Substitutions in a minibinder against a DUF3990 domain-containing protein

The target is a bacterial DUF3990 domain-containing protein.

Target sequence: MNIWELRNMLVYHGTTLEIKEPRIIKTEIGRDFGFAFYTTDIKEQAERWAVRRAKIQSRKEKKPVKAVVNVYEWERADSDIKEFDGASLEWLDMVVNCRSDLNFKHEHDIVIGKIANDNVGETVSYVLQGIMRKEDAVERLKFEKINNQIAFCTERSLSQLKFIKSYIVEG

Starting binder, 69 residues: MKLDYKFNIDGVDIELYLVDKDGGYYEYDVKLTKDDKTQYFDLYIPTAFLNKKLRKYILLIYKIFLENI

In silico complex, binder last:
């Protein structure tokens, strides 16, 4: 590990707008880790999300909408950071609680974990439905070790993000 | 977009438009309107809860809407 890699930790937020000043998004209900500003360190993942959001918004507004990726430098500071070990039992408990109990609130500033979409999201849904035990879900997800979602859950955590640039994604 | 659900709570019209089904959950665009004020929310609701807990999600969104207007 070299010092320049640590100082150049970039995170990405895919959407339809340039966002120089990120905020906790209170209009998104039922996300994996609750209300937050959601980012990823995987540029291509943010690009796919931006394109998806642009297509959805374009259908809603019945006009072309730009897919935009916002790029931030994340300077990690002393804060309450919860970093899961991929789709572990602890991660599953958090996601299930956040999606099933609207009064559930964790108290972390930043949460780092696996995004619960696609086949991972289906497995979470089987647990929520009572069809699959959590132990069986964790075994099914044992190879999902790459954390690809970084949620900034408090206003003070957002101070660790410095806007670098935004760019338009070709669809 | 398809309108799947419509509610009215104390004069607030609440409409849920289906956006996508993926990963064991539904994504809804939720439009709330009272008088001339409109606000939108994104709702991610697990498939398991659509028939059982939808009203709890709508009540939360309704309360947030009232705080914003």
């Amino acid at each position: 590990m070299n010092i320049w890699e640590l100082r150049n930790m970039l995170v990405y937020h895919g959407t339809t707008l340039e966002i120089k000043e990120p905020r906790i998004i209170k209009t998104e209900i039922g996300r994996d880790f609750g209300f937050a500003f959601y980012t990823t360190d995987i540029k291509e993942q943010a690009e796919r999300w931006a394109v998806r959001r642009a297509k959805i918004q374009s259908r809603k507004e019945k006009k072309p909408v730009k897919a935009v990726v916002n790029v931030y430098e994340w300077e990690r500071a002393d804060s309450d950071i919860k970093e899961f070990d991929g789709a572990s039992l602890e991660w599953l408990d958090m996601v299930v609680n956040c999606r099933s109990d609207l009064n559930f609130k964790h108290e972390h500033d930043i949460v780092i974990g696996k995004i619960a979409n696609d086949n991972v999201g289906e497995t979470v849904s089987y647990v929520l439905q009572g069809i699959m035990r959590k132990e069986d879900a964790v075994e099914r997800l044992k190879f999902e070790k790459i954390n690809n979602q970084i949620a900034f859950c408090t206003e003070r955590s957002l101070s660790q993000l410095k806007f670098i640039k935004s760019y338009i994604v070709e669809g | 977009m398809k309108l799947d659900y419509k509610f009215n709570i104390d004069g607030v019209d609440i409409e849920l438009y289906l956006v996508d089904k993926d990963g064991g959950y539904y994504e809804y665009d939720v439009k709330l309107t009272k008088d001339d004020k409109t606000q939108y929310f994104d709702l991610y609701i697990p498939t398991a809860f659509l028939n059982k807990k939808l009203r709890k999600y709508i009540l939360l969104i309704y309360k947030i809407f009232l705080e914003n207007i």

All structures and binding effects here are model predictions, and experiments might show otherwise.

Introduced into the starting binder, K53E and I64V together are a predicted setback for binding. Both sit in the binder's helix, where K53 hydrogen bonds to the backbone of target S100 and I64 grazes target I29 and F35. The variant cannot be placed on the target with confidence. Glutamate cannot donate lysine's hydrogen bond and valine has less reach than isoleucine, so either could be responsible. The starting design remains the current lead.

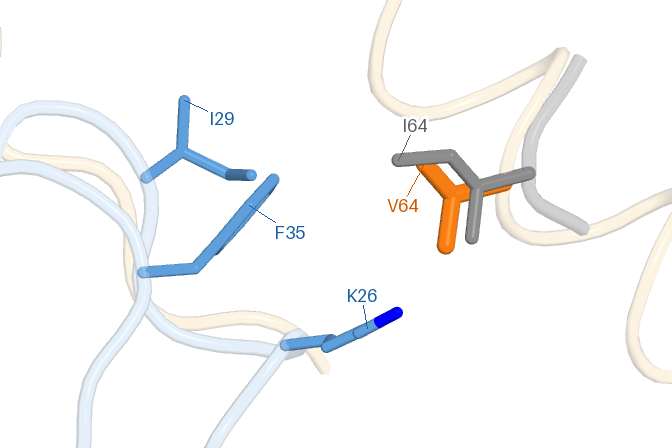
Binder substitution I64V beside target K26, I29 and F35, with the old side chain gray, the new one orange and target residues blue. Each close-up shows one of several predicted models, with close polar atoms joined by dashes; the description keeps to bonds found in a majority of the models.

The Y25Q and Y44F variant should bind more tightly than the current lead. On the binder's third strand, Q25 keeps tyrosine's packing against target R99 and adds a hydrogen bond to the backbone of target G30. On the fourth strand, F44 preserves the backbone pairing with target I29 and the packing on G30 and R31, so the hydroxyl appears dispensable. Binder G24 also shifts its backbone hydrogen bond from target S125 to E122. The glutamine's new bond is a plausible source of the gain, though neither substitution is tested alone. Both are carried forward.

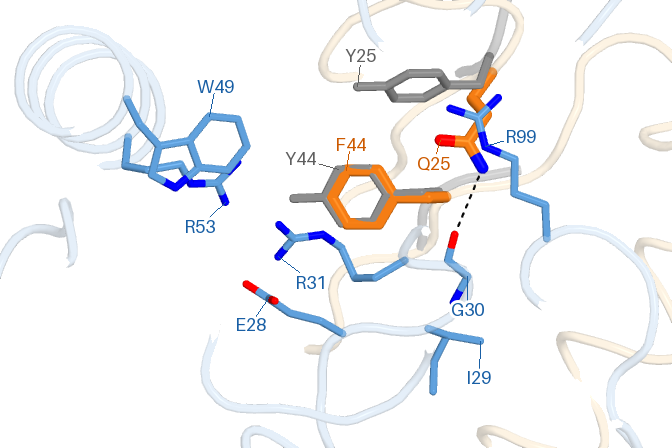
Y25Q and Y44F with target E28 to R31, W49, R53 and R99.

What M1K does to predicted binding is reduce it. The binder's terminal methionine rests against target K60, whereas lysine scarcely reaches it, perhaps because the positive charges repel. The hydrogen bonds from binder G24 to target E122 and from binder Q25 to target G30 also disappear. The lead keeps M1.

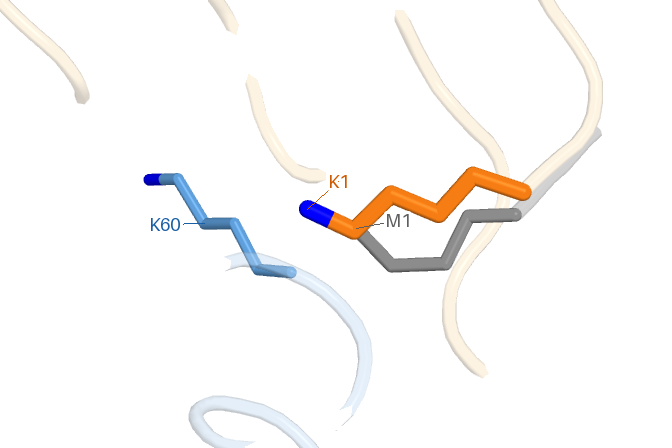
M1K beside target K60.

With E27I in place, modelled binding is much stronger than for the current lead. Binder E27, on the third strand, forms salt bridges with target R52 and R53, and isoleucine gives these up to pack against R52. Binder D22 now pairs with R52, binder F44 gains contact with target E28, and binder M1 moves from target K60 to R59. An arginine offers a hydrocarbon stem as well as a charge, and covering that stem may be worth more than bridges that must compete with water. Isoleucine also suits a strand. This variant becomes the lead.

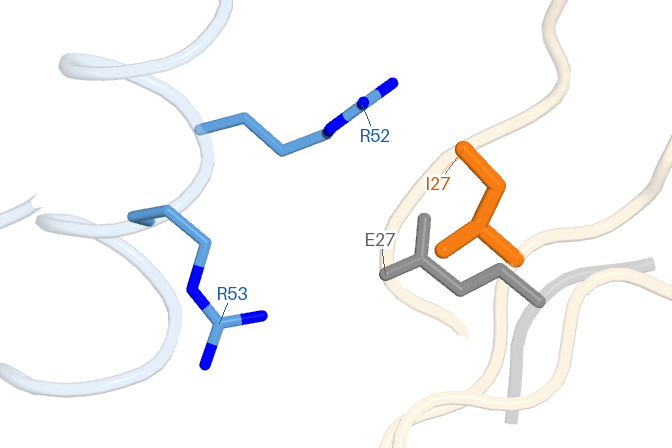
E27I beside target R52 and R53.

For Y17P, G23N, I27M and K56M together, the model gives severely impaired binding. In the binder's loop, N23 retains the backbone bond to target R99 and adds hydrogen bonds to target A116, N117 and D118. Binder M27 packs on target R53 in place of R52, M56 only brushes the target, and position 17 has no lasting contact before or after. Proline may disrupt the second strand, or the loop may need glycine's flexibility, but the effects cannot be separated. None is kept.

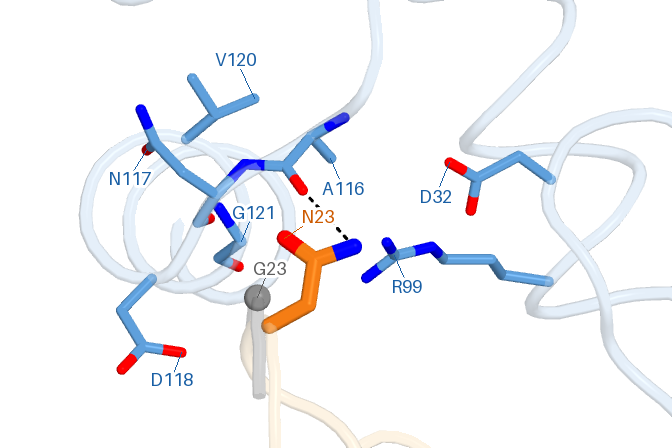
G23N among target D32, R99, A116 to D118, V120 and G121.

The variant carrying Q39E and Y57F is predicted to underperform the current lead. On the binder's helix, F57 still packs against target L102 but lacks the hydroxyl that bonds to the backbone of target R99. On the fourth strand, E39 loses glutamine's faint contact with target T27. The missing hydrogen bond is the likelier cost, although the pair leaves this unproven. The lead is unchanged.

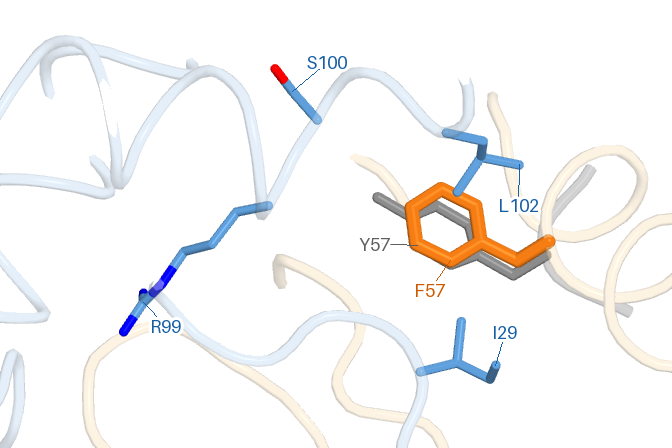
Y57F with target I29, R99, S100 and L102.

Introduced alone, Q25K is a large setback for predicted binding. The binder's lysine gains a salt bridge with target D32, but it loses the hydrogen bond to target G30 and brings a positive charge close to target R99. Binder F44 also stops packing on target I29. A neutral side chain seems to fit better between these opposite charges, and Q25 stays.

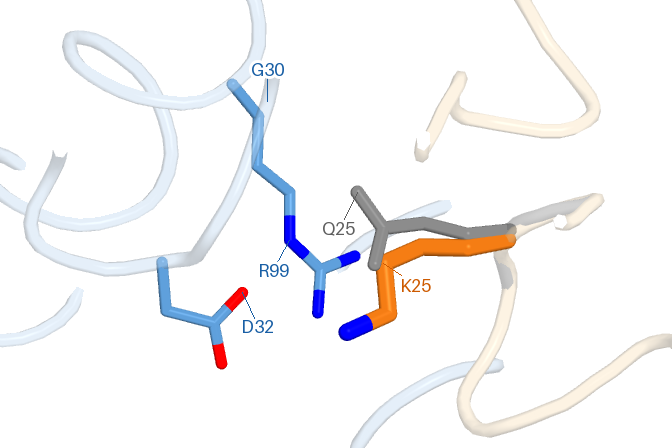
Q25K with target G30, D32 and R99.

The L43M and F44M variant should bind far less tightly than the current lead. Both binder residues lie on the fourth strand, alongside the target's loop. The backbone pairing with target I29 survives, but M43 only skims the residue that leucine packs against, and M44 no longer packs on it. Flexible methionines probably cover I29 less well than a branched chain and a ring. Both are dropped.

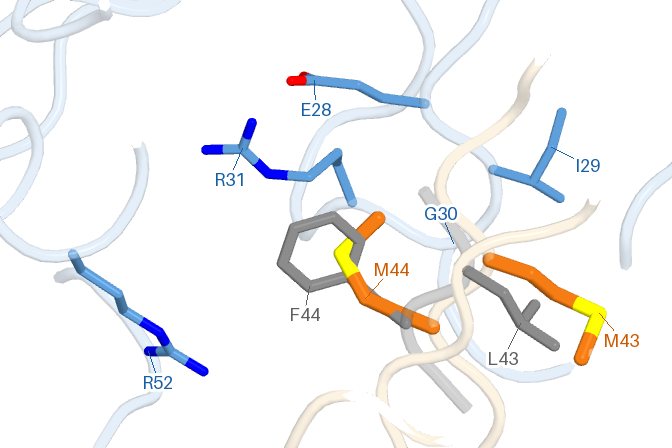
L43M and F44M along target E28 to R31, with R52.

What Y17T does to computed binding is weaken it. Neither side chain at this second-strand position touches the target consistently. Elsewhere, binder F41 and F44 gain packing on target I29 and W49 respectively, while binder M1 and P46 lose it on target R59 and R99. These scattered changes offer no clear explanation, and Y17 is retained.

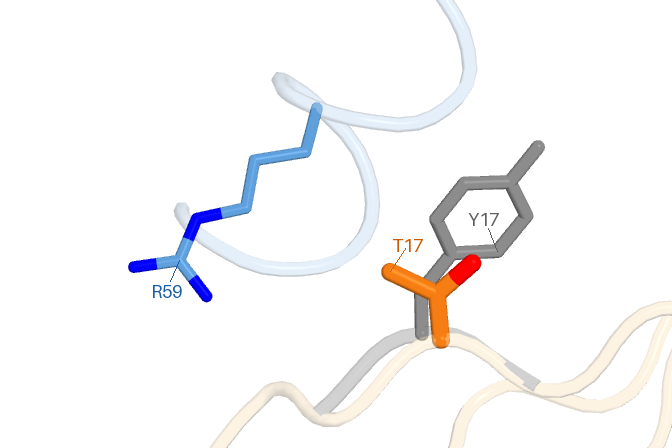
Y17T with target R59.

With L43Q in place, predicted binding is much weaker than for the current lead. Binder L43 packs against target I29, and with glutamine no reliable arrangement of the complex emerges. A polar amide is presumably a poor partner for this hydrocarbon side chain. Leucine stays.

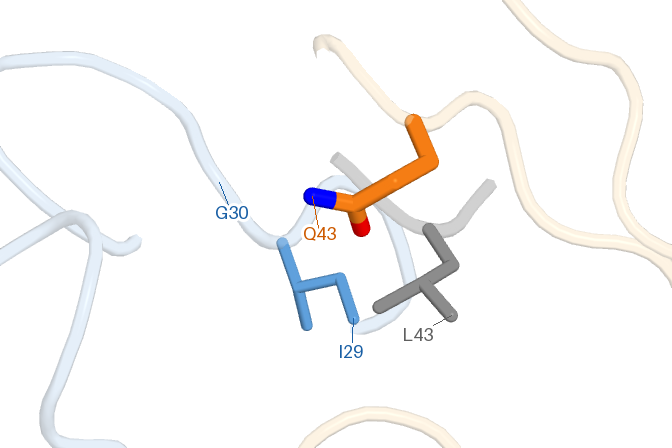
L43Q beside target I29 and G30.

For D42R, the model reports greatly impaired binding. Binder D42 pairs its backbone with target T27 and I29, and its side chain forms a salt bridge with target R53 despite lying near target E28. Arginine might seem a better neighbor for E28, yet the variant has no dependable placement. A bulky positive group facing R53 is a likely cause, and the lead keeps D42.

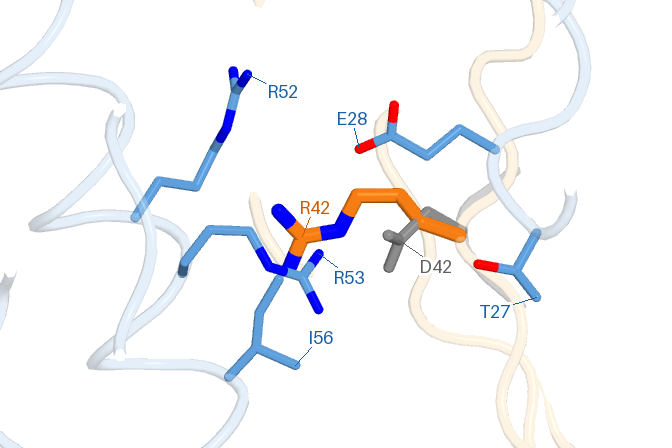
D42R laid onto the earlier design's pose, with target T27, E28, R52, R53 and I56.

The F41Q variant is expected to fall far short of the current lead. Both side chains, on the binder's fourth strand, pack against target T27, so the contacts alone do not explain the loss. The ring may supply nonpolar surface or support the binder's fold in a way glutamine cannot. F41 is kept.

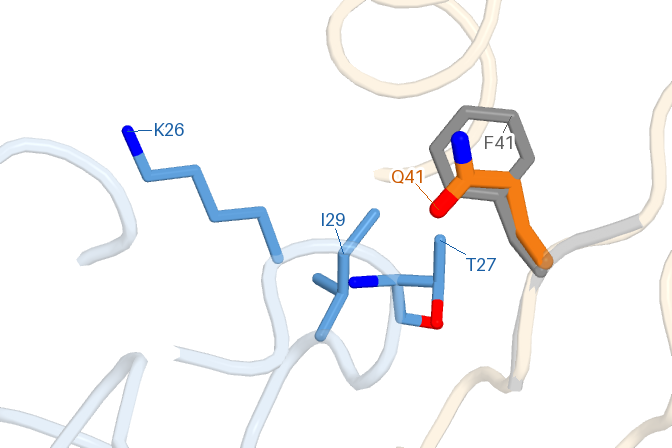
F41Q with target K26, T27 and I29.

Introduced together, F41S and L60Q are a major predicted setback. Binder S41 trades packing on target T27 for a hydrogen bond to its backbone, while Q60 in the binder's helix still rests on target L102. The result agrees with a need for nonpolar bulk at position 41, although L60Q may contribute. Neither is adopted.

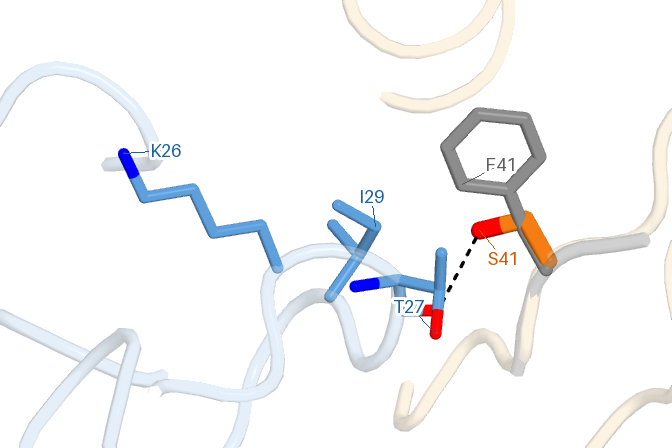
F41S with target K26, T27 and I29.

The I27V, Y40I, F44M and L60E variant should bind much less tightly than the current lead. The original binder residues pack on target R52, K60, the E28 to R31 loop and L102, respectively, and their replacements leave the complex without a trustworthy structure. Trimming side chains while adding a charge beside target L102 may be too much at once, but no single cause can be assigned. The lead stands.

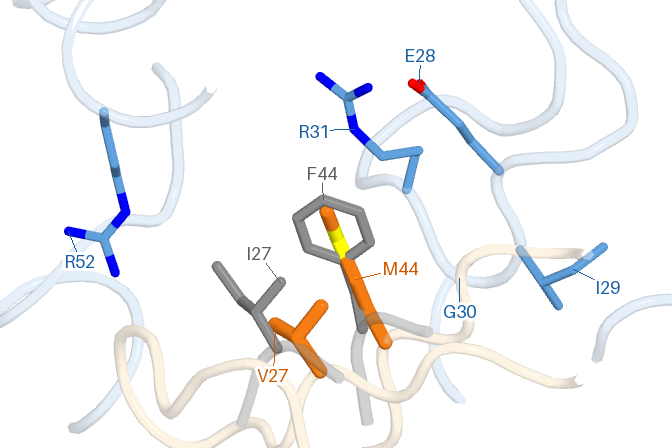
I27V and F44M with target E28 to R31 and R52.

What L43W and F49S do to predicted binding is reduce it sharply. In the lead, binder L43 meets target I29, and F49 on the helix meets target S100. The model finds no convincing fit for the variant. Tryptophan may be too large for its place, and serine removes a broad nonpolar surface. Both are discarded.

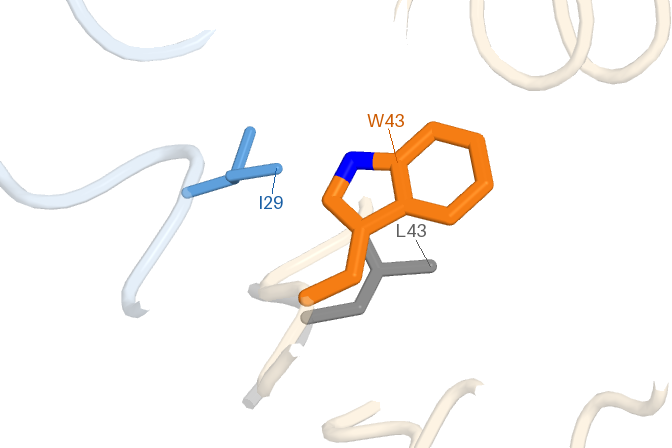
L43W beside target I29.

With P46D in place, modelled binding is weaker than for the current lead. At the end of the binder's fourth strand, proline packs on target R99 and L128. Aspartate keeps the L128 contact and hydrogen bonds to target S125, but leaves R99. Binder K53 also bonds to the backbone of target S100. These polar gains apparently fail to repay the loss of a rigid, nonpolar ring, so P46 remains.

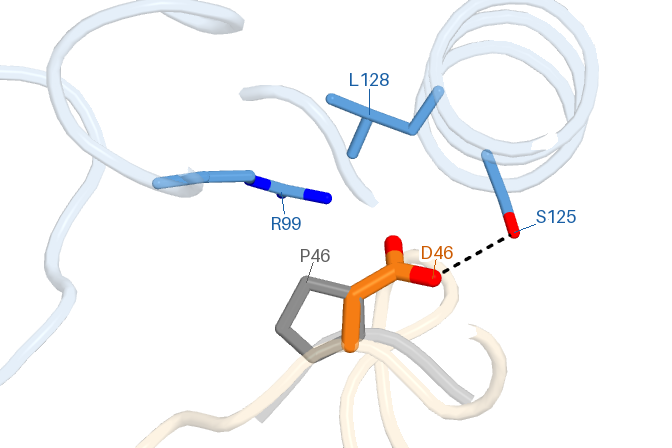
P46D with target R99, S125 and L128.

For Y17D, V19W, G23L and Q25Y together, the model gives strongly impaired binding. Binder W19 extends valine's contact with target I56 to R59 and K60. Binder L23 exchanges a backbone bond to target R99 for one to D118 and packs on N117. Binder Y25 bonds to target D32 and R99 but loses G30, while D17 stays clear of the target. The added contacts may be outweighed by the lost G30 bond or by strain within the binder. Nothing is carried forward.

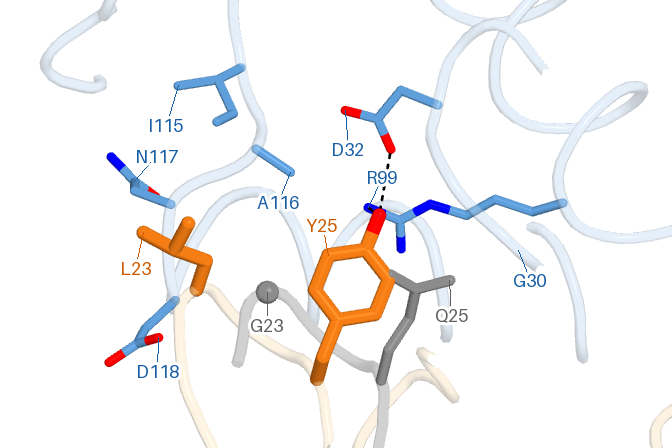
G23L and Q25Y with target G30, D32, R99 and I115 to D118.

The variant with E15N, D22Y, A48V and L60K is predicted to outperform the current lead. On the binder's second strand, Y22 replaces a salt bridge to target R52 with packing on target W49, R52 and N117. Alongside it, binder K21 gains a backbone hydrogen bond to R52 and binder D20 packs on target I56. In the binder's helix, V48 and K60 maintain the contacts with target Q129 and L102, while N15, like the glutamate before it, has no steady contact. An aromatic ring suits tryptophan and arginine neighbors, making Y22 an attractive explanation, though it is not isolated. All four enter the lead.

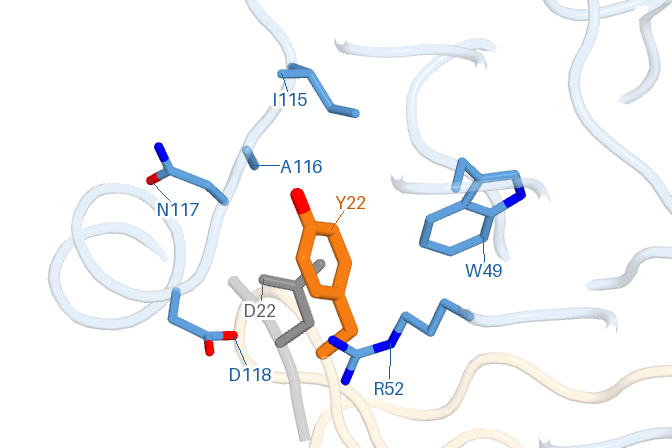
D22Y with target W49, R52 and I115 to D118.

Introduced into this lead, Q39E and F49L are together a neutral change for predicted binding. Binder L49 packs on target S100 and L128 as phenylalanine does, and E39 again loses the light contact with target T27. Binder V48 gains packing on target S125, and binder K53 bonds to the backbone of target S100. The tolerance of Q39E here hints that Y57F caused the earlier loss, although the background differs. The lead is unchanged.

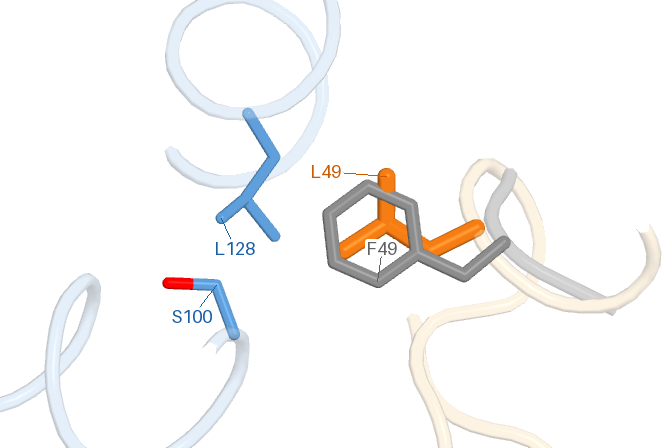
F49L beside target S100 and L128.

The best design overall carries E15N, D22Y, Y25Q, E27I, Y44F, A48V and L60K. It is predicted to bind far better than the start, with a confidently modelled interface.

Final sequence: MKLDYKFNIDGVDINLYLVDKYGGQYIYDVKLTKDDKTQYFDLFIPTVFLNKKLRKYILKIYKIFLENI

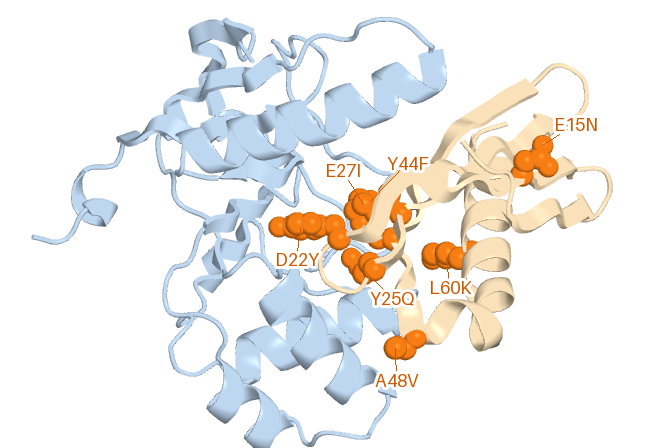
The final complex, with the target pale blue, the binder pale orange and side chains that differ from the start as orange spheres.

The predictions favor a binder whose fourth strand pairs with the target's backbone at T27 and I29 and covers that loop with nonpolar side chains: phenylalanine at binder position 41, leucine at 43 and an aromatic ring at 44, with aspartate retained at 42. Polar replacements at 41 or 43, arginine at 42 and paired methionines at 43 and 44 are strongly disfavored.

Around target R52, the predictions favor packing over additional salt bridges. Isoleucine at binder position 27 brings the clearest gain, although its direct contact is no longer evident in the final complex, where binder Y22 lies against target W49 and R52. Binder position 25 is best served by a neutral glutamine that reaches target G30, and lysine is to be avoided both there and at position 1.

Toward target R99, S100, L102 and L128, the preferred binder has proline at 46, phenylalanine or leucine at 49 and probably tyrosine at 57, while lysine is tolerated at 60. Binder Y17 is also worth keeping despite its lack of steady contact. Across this surface, a new hydrogen bond or salt bridge is a poor guide to predicted affinity when it displaces existing packing or a bond to the target's backbone.